Fitting an antibody to a HicB-like antitoxin

An aspartate on a helix of the target presents its negative charge to the antibody, amid neighbours that include methionine, alanine and glycine. The target is a bacterial protein containing a HicB-like toxin-antitoxin system antitoxin domain, and the sequence here may be just one domain of it. The binder is an antibody Fv, numbered sequentially along each chain. All structures and binding outcomes here are computed, not measured.

Target sequence: MMNSRHLQYNVIFRPEPEGGFTALVPSLAGCISFGKDLSKAKEMIIDAIQGYLASLQKHGEPIPSDDENFVSSISIPKSLKAHYA

Starting antibody: VH: DVQLQESGPSLVKPSQTLSLTCSVTGDSISRNFWSWIRKFPGNRLEYMGYVFFNGRKYYNPSLKSRISITRDTSKNQYYLDLNSVTTEDTATYYCANDFRFYWGQGTLVTVSA VL: DIVLTQSPATLSVTPGNSVSLSCRASQSVNQKLHWYQQKSHESPRLLIKYADTLHSGIPSRFSGSGSGTDFTLSINSVETEDFGMYFCQQSRYRPRTFGGGTKLEIK

Computed backbone of the complex, before any changes:
């Protein structure tokens, strides 16, 4: 029996110095993709998640989700006197 | 400039544990994922497993009871342990980040009595 | 596991001619297919990532095409430095898997 409305996964998108974006899913070990722009990176990570979940299902492994988490960004003002790495 | 270098014994006896170290320079093993891949005689490649940036691991089911991948982030090294080896484990072993497509030079490990 | 079948197993070519190498997946890997070159006593060298994207520093005579199950690596005007083994790798499914390779050799 397969009952899958929607699963939630938090994705980190990282712009690359050479252009494009790396996308990765912290809750899915090894689930990572690349796209030339954000739209393509999103498309590619959705596909990677689907393949990852299919592999978990094939091997009878538990399917994790991020349903109980949320992610937010919090802004902290920079000090003009500090060196930021 | 990212470099990966395998180190460890080149000869291991059957039933022993094969242990290898990958030393990484130019990138942090706390990012992405870091893999072990082996190439058998006859040019067949097998993906063994990896450690993810947050310490989670994946092992190929073909090896799951025999393989362990660990890391030491303070040394920027990660490790392969393969237990109970047989002559069929003779291969060239690579450490790699095959998302960024970095590969070590490879080290031949022969399993022989 | 996803089986990648590469053909031909060996391809003999005169330098200056063009060739195509095939990689066929046992089920769709969409665009998550990568091409490597490996010469004797060297580590694999990435040529093409994500089916059709030329890796930085790789000569433009290399190109990749395909999606889903059928993929092609093309080498336009083969040079003597191109001889060696070629592998495809899929990264959509776990474990990641490799093809059996195509040996490109001088005719």
């Amino acid at each position: 029996m397969m009952n899958s409305r929607h699963l939630q996964y938090n994705v980190i998108f990282r712009p690359e110095p050479e252009g494009g974006f790396t996308a990765l899913v912290p809750s899915l070990a090894g689930c990572i993709s690349f796209g030339k722009d954000l739209s393509k990176a999103k498309e590619m990570i959705i596909d990677a998640i689907q393949g990852y979940l299919a592999s978990l299902q094939k091997h009878g492994e538990p399917i994790p989700s991020d349903d109980e988490n949320f992610v937010s960004s919090i802004s902290i003002p920079k000090s003009l006197k500090a060196h930021y790495a | 400039d990212v470099q990966l270098q395998e180190s460890g014994p080149s000869l291991v006896k059957p039933s022993q544990t094969l242990s290898l170290t990958c030393s990484v320079t130019g990138d942090s093993i706390s990012r992405n994922f870091w893999s072990w891949i082996r190439k058998f005689p006859g040019n067949r490649l097998e993906y063994m497993g990896y450690v993810f940036f947050n310490g989670r691991k994946y092992y190929n089911p073909s090896l799951k009871s025999r393989i362990s991948i660990t890391r030491d982030t303070s040394k920027n090294q990660y490790y392969l342990d393969l237990n109970s080896v047989t002559t069929e484990d003779t291969a060239t072993y690579y450490c790699a980040n095959d998302f960024r497509f970095y590969w070590g030079q490879g080290t031949l490990v022969t399993v022989s009595a | 596991d996803i089986v990648l079948t590469q053909s031909p197993a060996t391809l003999s070519v005169t330098p200056g001619n063009s060739v195509s190498l095939s990689c066929r997946a046992s089920q769709s890997v969409n665009q998550k297919l990568h091409w490597y070159q490996q010469k004797s006593h060297e580590s694999p060298r990435l040529l093409i990532k994500y089916a059709d994207t030329l890796h930085s520093g790789i000569p433009s005579r290399f190109s990749g095409s395909g999606s889903g199950t059928d993929f092609t690596l093309s080498i336009n005007s083969v040079e003597t430095e191109d001889f060696g083994m070629y592998f495809c790798q899929q990264s959509r499914y776990r474990p990641r898997t490799f093809g059996g390779g195509t040996k490109l050799e001088i005719k």

That aspartate is Asp47. The light chain lies against its helix, while the heavy chain mainly meets nearby strands and the loop from target Pro26 to Gly30. Each variant is compared with the baseline, the best design so far. Residues marked heavy-chain or light-chain are the antibody's, and the partners they touch are the target's.

1. Light-chain Arg94, in CDR-L3, hydrogen-bonds to and packs against target Tyr52, forms a salt bridge with Glu61, and bonds through its backbone to Ser55. Would Arg94→Trp disrupt binding? Yes, predicted binding is far worse, and the baseline stays. The variant cannot be placed on the target with confidence. A rigid, neutral ring probably cannot reproduce the reach and polar bonding of arginine here.

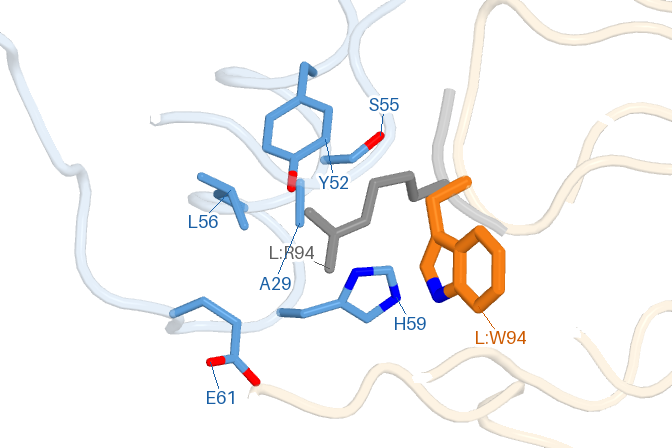
Light-chain Arg94→Trp near target Tyr52, Ser55 and Glu61, with the old side chain gray, the new one orange and target residues blue. Dashes in these pictures mark polar contacts in a single prediction; some don't hold up in repeat predictions, and the text doesn't count them.

2. Light-chain Arg92, in the same loop, lies against target Asp47 and Gly51 and forms a salt bridge with Asp47. Does Arg92→Ala reduce the binder's affinity? Yes, it greatly reduces predicted affinity and is dropped. No reliable binding arrangement emerges. Alanine removes both the positive charge and the long stem covering the helix, and either loss could matter.

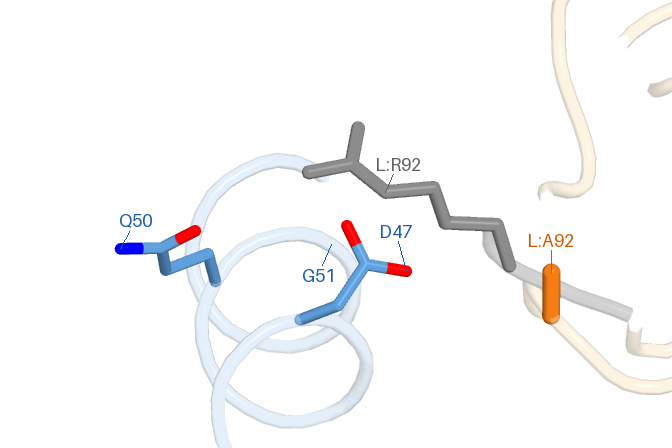
Light-chain Arg92→Ala beside target Asp47, Gln50 and Gly51.

3. Light-chain Arg96, also in CDR-L3, only grazes target Gly30 and Ile32. Is it true that the Arg96→Trp variant and the baseline bind about equally? No, the variant is predicted to bind better, and it becomes the baseline. The tryptophan rests on Gly30. Glycine leaves its backbone exposed, and a flat ring likely covers that surface better than an arginine with no acidic target partner.

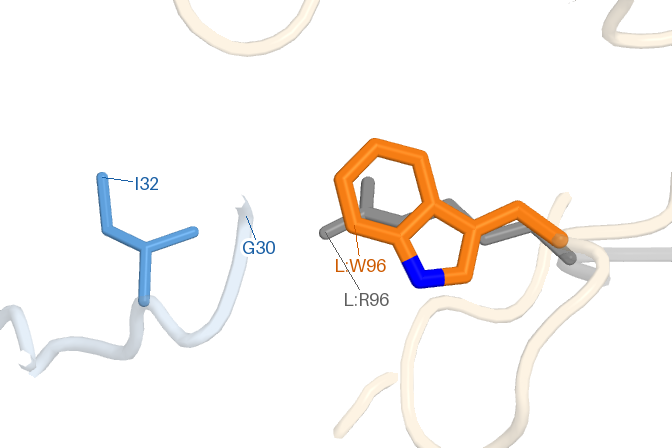
Light-chain Arg96→Trp beside target Gly30 and Ile32.

4. In CDR-H2, heavy-chain Tyr50 packs against target Ala29 and Gly30 and hydrogen-bonds to the Ala29 backbone, while heavy-chain Arg56 lies against Ser27. Would Tyr50→Arg together with Arg56→Met disrupt binding? Yes, modelled binding is far weaker, and neither is kept. The antibody's position becomes uncertain. Trading a ring for a charge against this uncharged loop is a plausible cause, but the two replacements cannot be separated.

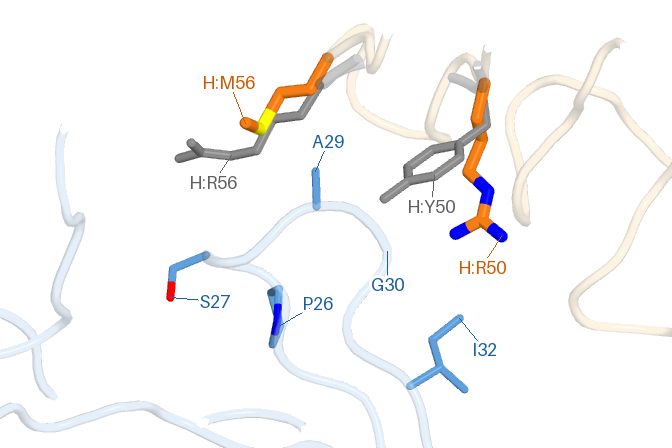
Heavy-chain Tyr50→Arg and Arg56→Met near target Ser27, Ala29 and Gly30.

5. Light-chain Gln31, in CDR-L1, hydrogen-bonds to target Lys40 and packs against Met44, and heavy-chain Tyr50 still holds Ala29 and Gly30. Does light-chain Gln31→Tyr with heavy-chain Tyr50→Thr reduce affinity? Yes, computed affinity falls, so the baseline stands. The new tyrosine keeps Met44 but not the Lys40 bond, and the threonine has no lasting hold on the target. Heavy-chain Phe33 gains Leu24 and heavy-chain Phe52 gains Leu28, while light-chain Arg92 leaves Gly51. Both variants lacking heavy-chain Tyr50 fare worse, suggesting that it matters, though neither changes it alone.

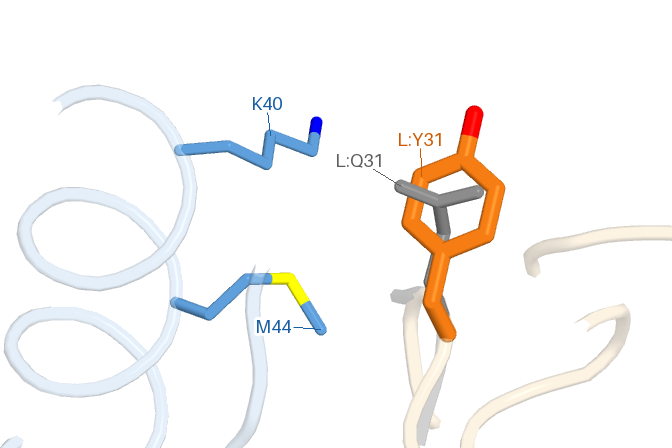
Light-chain Gln31→Tyr beside target Lys40 and Met44.

6. Light-chain Arg92 covers target Asp47 and Gly51 and pairs with the aspartate's charge. Do the Arg92→Lys variant and the baseline bind about equally? Yes, the predictions are about equal, and arginine stays. Lysine preserves both the packing and the salt bridge. Set beside the alanine result, this suggests that the position needs a long, positive side chain, and that either basic residue serves.

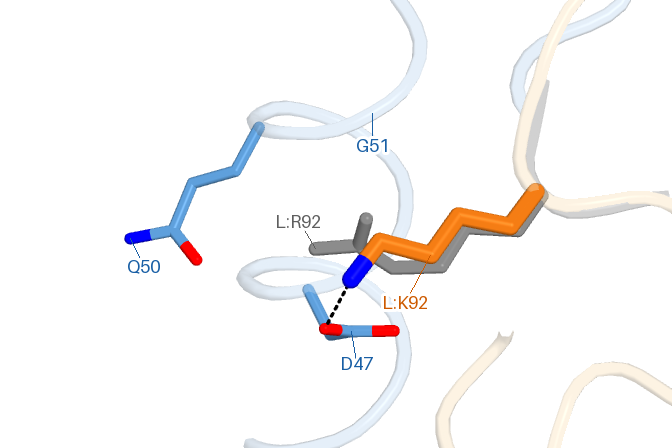
Light-chain Arg92→Lys beside target Asp47, Gln50 and Gly51.

7. Light-chain Tyr93, in CDR-L3, lies over target Gly51 and Ala54. Would Tyr93→Gly disrupt binding? Yes, binding is expected to weaken, and the variant is set aside. Glycine makes no consistent contact, although salt bridges appear from heavy-chain Arg100 to Glu16 and from light-chain Arg94 to Glu61. The small helix residues offer a shallow surface for a ring, and uncovering it, perhaps while loosening the antibody loop, seems to outweigh those gains.

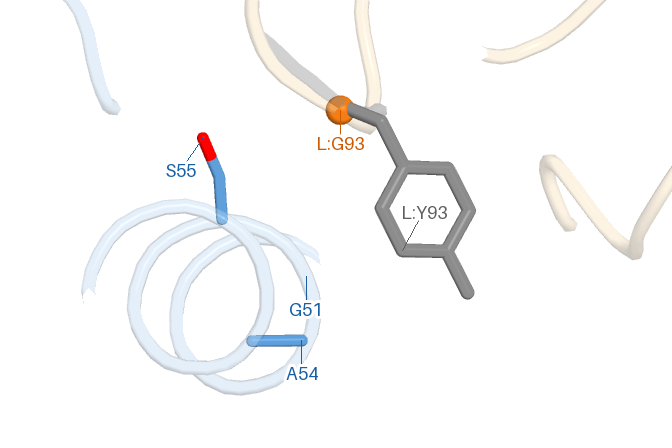
Light-chain Tyr93→Gly near target Gly51, Ala54 and Ser55.

8. Light-chain Tyr93 covers target Gly51 and Ala54, and light-chain Trp96 covers Gly30. Does Tyr93→Trp with the reversal Trp96→Arg reduce affinity? Yes, predicted affinity drops sharply, and both are discarded. Trp93 covers the same helix residues, while Arg96 merely brushes Ile32. Light-chain Asn30 stops packing against Asp47, and light-chain Gln31 loses Lys40 and Met44, though the heavy chain gains contacts with Leu28, Ile32 and Ser33. Undoing the earlier gain probably explains part of the drop, and the bulkier Trp93 may also shift the light chain.

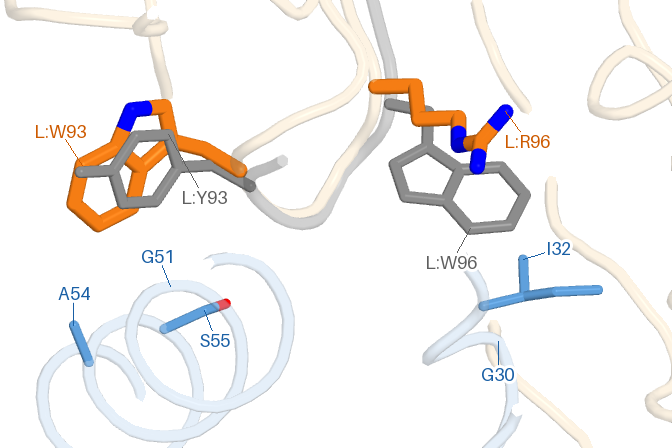
Light-chain Tyr93→Trp and Trp96→Arg with target Gly30, Ile32, Gly51 and Ala54.

9. Light-chain Tyr50, in CDR-L2, packs against target Ser33 and Phe34, while light-chain Arg92 holds Asp47 and Gly51. Is it true that a variant with Tyr50→Leu and Arg92→Gly binds about as well as the baseline? No, it is predicted to bind far worse and is not kept. No dependable complex emerges. Glycine, like alanine earlier, removes the salt bridge to Asp47, which could suffice to explain the result, so the leucine's effect remains unknown.

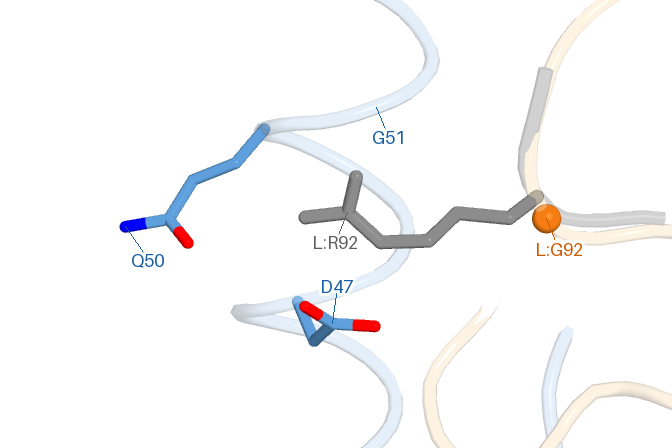
Light-chain Arg92→Gly near target Asp47, Gln50 and Gly51, with the variant laid onto the earlier design's pose.

10. Heavy-chain Phe52, in CDR-H2, packs against target Pro26, Ala29 and Gly30, while light-chain Thr53, in CDR-L2, hardly reaches Phe34. Would Phe52→Trp with Thr53→Val disrupt binding? No, the pair enhances predicted binding and forms the new baseline. Tryptophan keeps the old contacts, adds Leu24 and hydrogen-bonds to the Pro26 backbone. Valine packs against Phe34, while light-chain Lys49 loses a salt bridge to Glu18. Both replacements plausibly improve nonpolar coverage, and tryptophan brings a hydrogen-bond donor that phenylalanine lacks, but neither can take the credit alone.

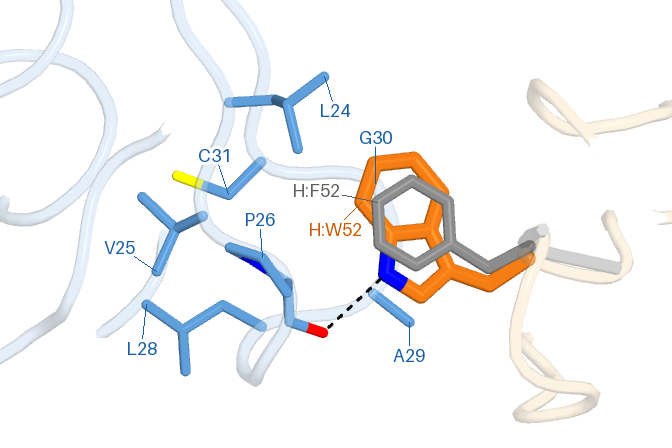
Heavy-chain Phe52→Trp among target Leu24, Pro26, Ala29 and Gly30.

11. Heavy-chain Phe33, in CDR-H1, packs against target Ile32. Light-chain Lys32, in CDR-L1, lies against Met44 and Ala48, bonds to the Met44 backbone and forms a salt bridge with Asp47. Does Phe33→Leu with Lys32→His reduce affinity? No, it raises modelled affinity, and both are carried forward. Leucine covers Gly30 as well as Ile32. Histidine keeps the packing and hydrogen-bonds to Ser33 and Asp47. Heavy-chain Asn32 gains a bond to Arg14, heavy-chain Trp52 reaches Ile32, and light-chain Lys49 regains Glu18. A closer overall fit may be responsible, with light-chain Arg92 still supplying a charge for Asp47, though each replacement's share is unknown.

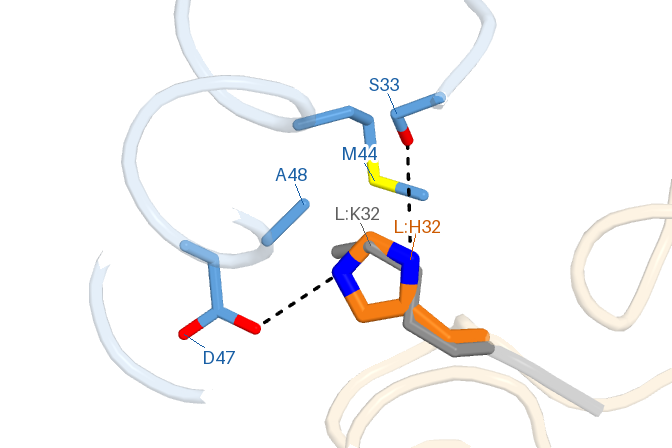
Light-chain Lys32→His among target Ser33, Met44, Asp47 and Ala48.

12. Heavy-chain Arg100, in CDR-H3, forms a salt bridge with target Glu16 but sits near the positive Arg14. Do the Arg100→Tyr variant and the baseline bind about equally? Yes, the computed binding is much the same, and the baseline is retained. Tyrosine only skims both residues. Losing an attraction and a repulsion together may roughly cancel out.

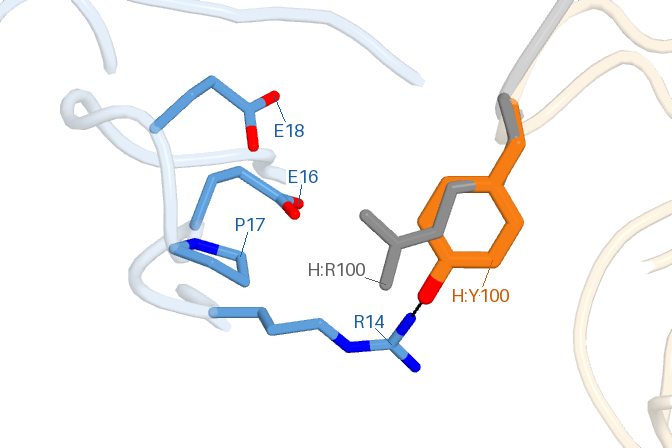
Heavy-chain Arg100→Tyr near target Arg14, Glu16 and Glu18.

13. Heavy-chain Asn32, in CDR-H1, hydrogen-bonds to target Arg14. Would Asn32→Gln disrupt binding? No, predicted binding looks undisturbed, and asparagine stays. The longer amide loses the bond and makes only glancing contact with Arg14, suggesting that this bond contributes little.

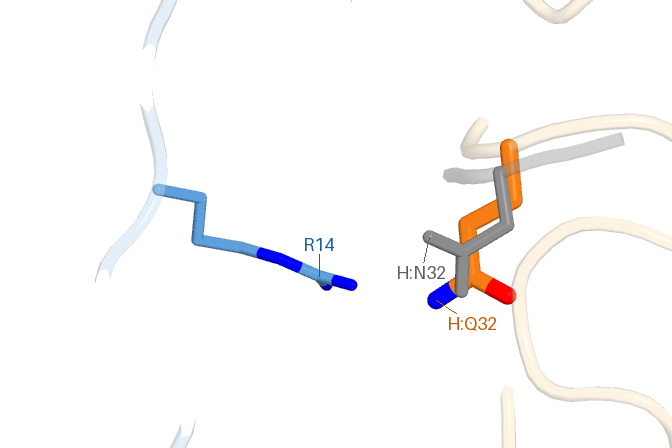
Heavy-chain Asn32→Gln beside target Arg14.

14. Heavy-chain Phe99, in CDR-H3, packs against target Arg14, Thr22, Leu24 and Ile32 on the strands. Does Phe99→Lys reduce affinity? No, it leaves expected affinity about where it was, and phenylalanine remains. Lysine finds no stable partner on the target. The contacts do not explain why losing so much packing costs so little.

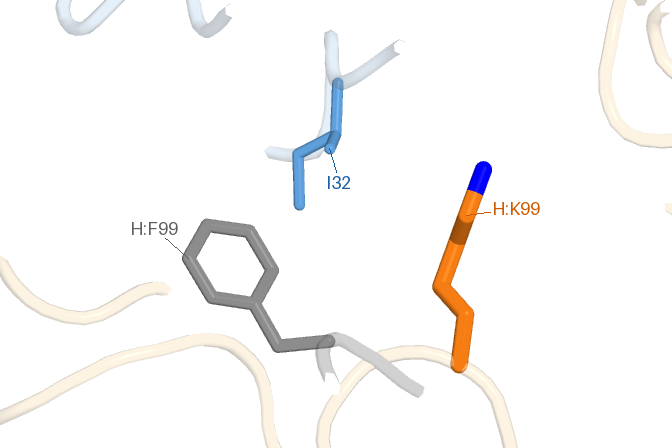
Heavy-chain Phe99→Lys near target Ile32, with the old binder laid onto the new pose.

15. Light-chain Ser56, in CDR-L2, makes only faint contact with target Glu18. Is it true that the Ser56→Thr variant and the baseline bind about equally? Yes, they are predicted to be about equal, so serine stays. Threonine is just as marginal a contact, and its extra methyl group probably has little to touch at this edge.

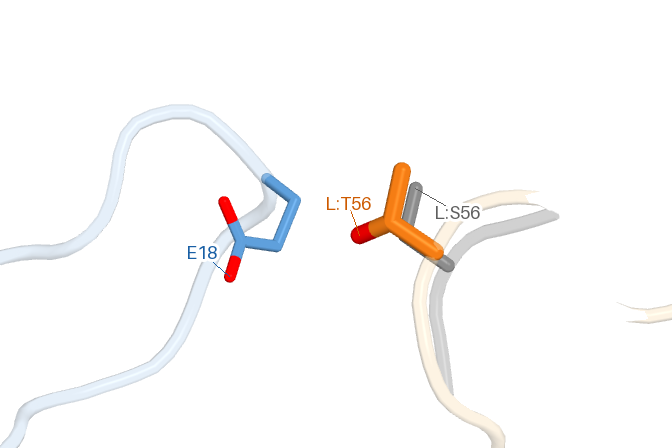
Light-chain Ser56→Thr near target Glu18.

The best design overall comes from variant 11. It carries heavy-chain Phe33→Leu and Phe52→Trp, with light-chain Lys32→His, Thr53→Val and Arg96→Trp. It is predicted to bind far better than the starting antibody, through a confidently modelled interface.

Final antibody: VH: DVQLQESGPSLVKPSQTLSLTCSVTGDSISRNLWSWIRKFPGNRLEYMGYVWFNGRKYYNPSLKSRISITRDTSKNQYYLDLNSVTTEDTATYYCANDFRFYWGQGTLVTVSA VL: DIVLTQSPATLSVTPGNSVSLSCRASQSVNQHLHWYQQKSHESPRLLIKYADVLHSGIPSRFSGSGSGTDFTLSINSVETEDFGMYFCQQSRYRPWTFGGGTKLEIK

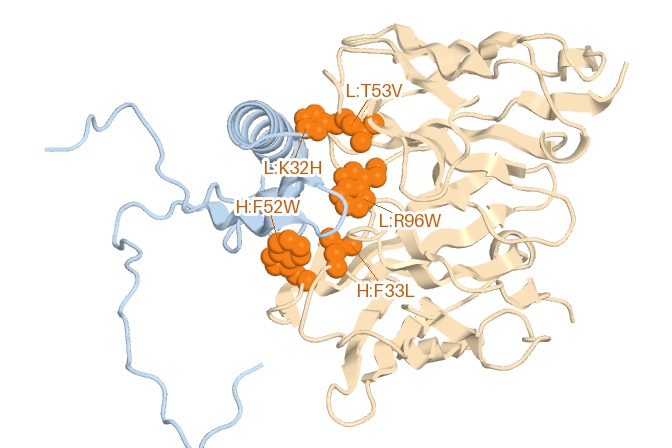
The whole final complex, with the target pale blue, the binder pale orange and side chains that differ from the start as orange spheres.

On the target's helix, the predictions favor a long, positive side chain at light-chain 92 for Asp47, tyrosine at light-chain 93 over Gly51 and Ala54, and arginine at light-chain 94 beside Tyr52 and Ser55. On the Pro26 to Gly30 loop, they favor rings that cover exposed backbone: light-chain Trp96 and probably heavy-chain Tyr50. They also favor two pairs, each assessed only as a unit: heavy-chain Trp52 with light-chain Val53, for that loop and Phe34, and heavy-chain Leu33 with light-chain His32, for Ile32, Ser33 and Asp47.

Heavy-chain 32, 99 and 100 and light-chain 56 tolerate the replacements tried, without predicted gain. The predictions argue against tiny side chains at light-chain 92 or 93, tryptophan at light-chain 94 and, less certainly, tryptophan at light-chain 93 or loss of the ring at heavy-chain 50.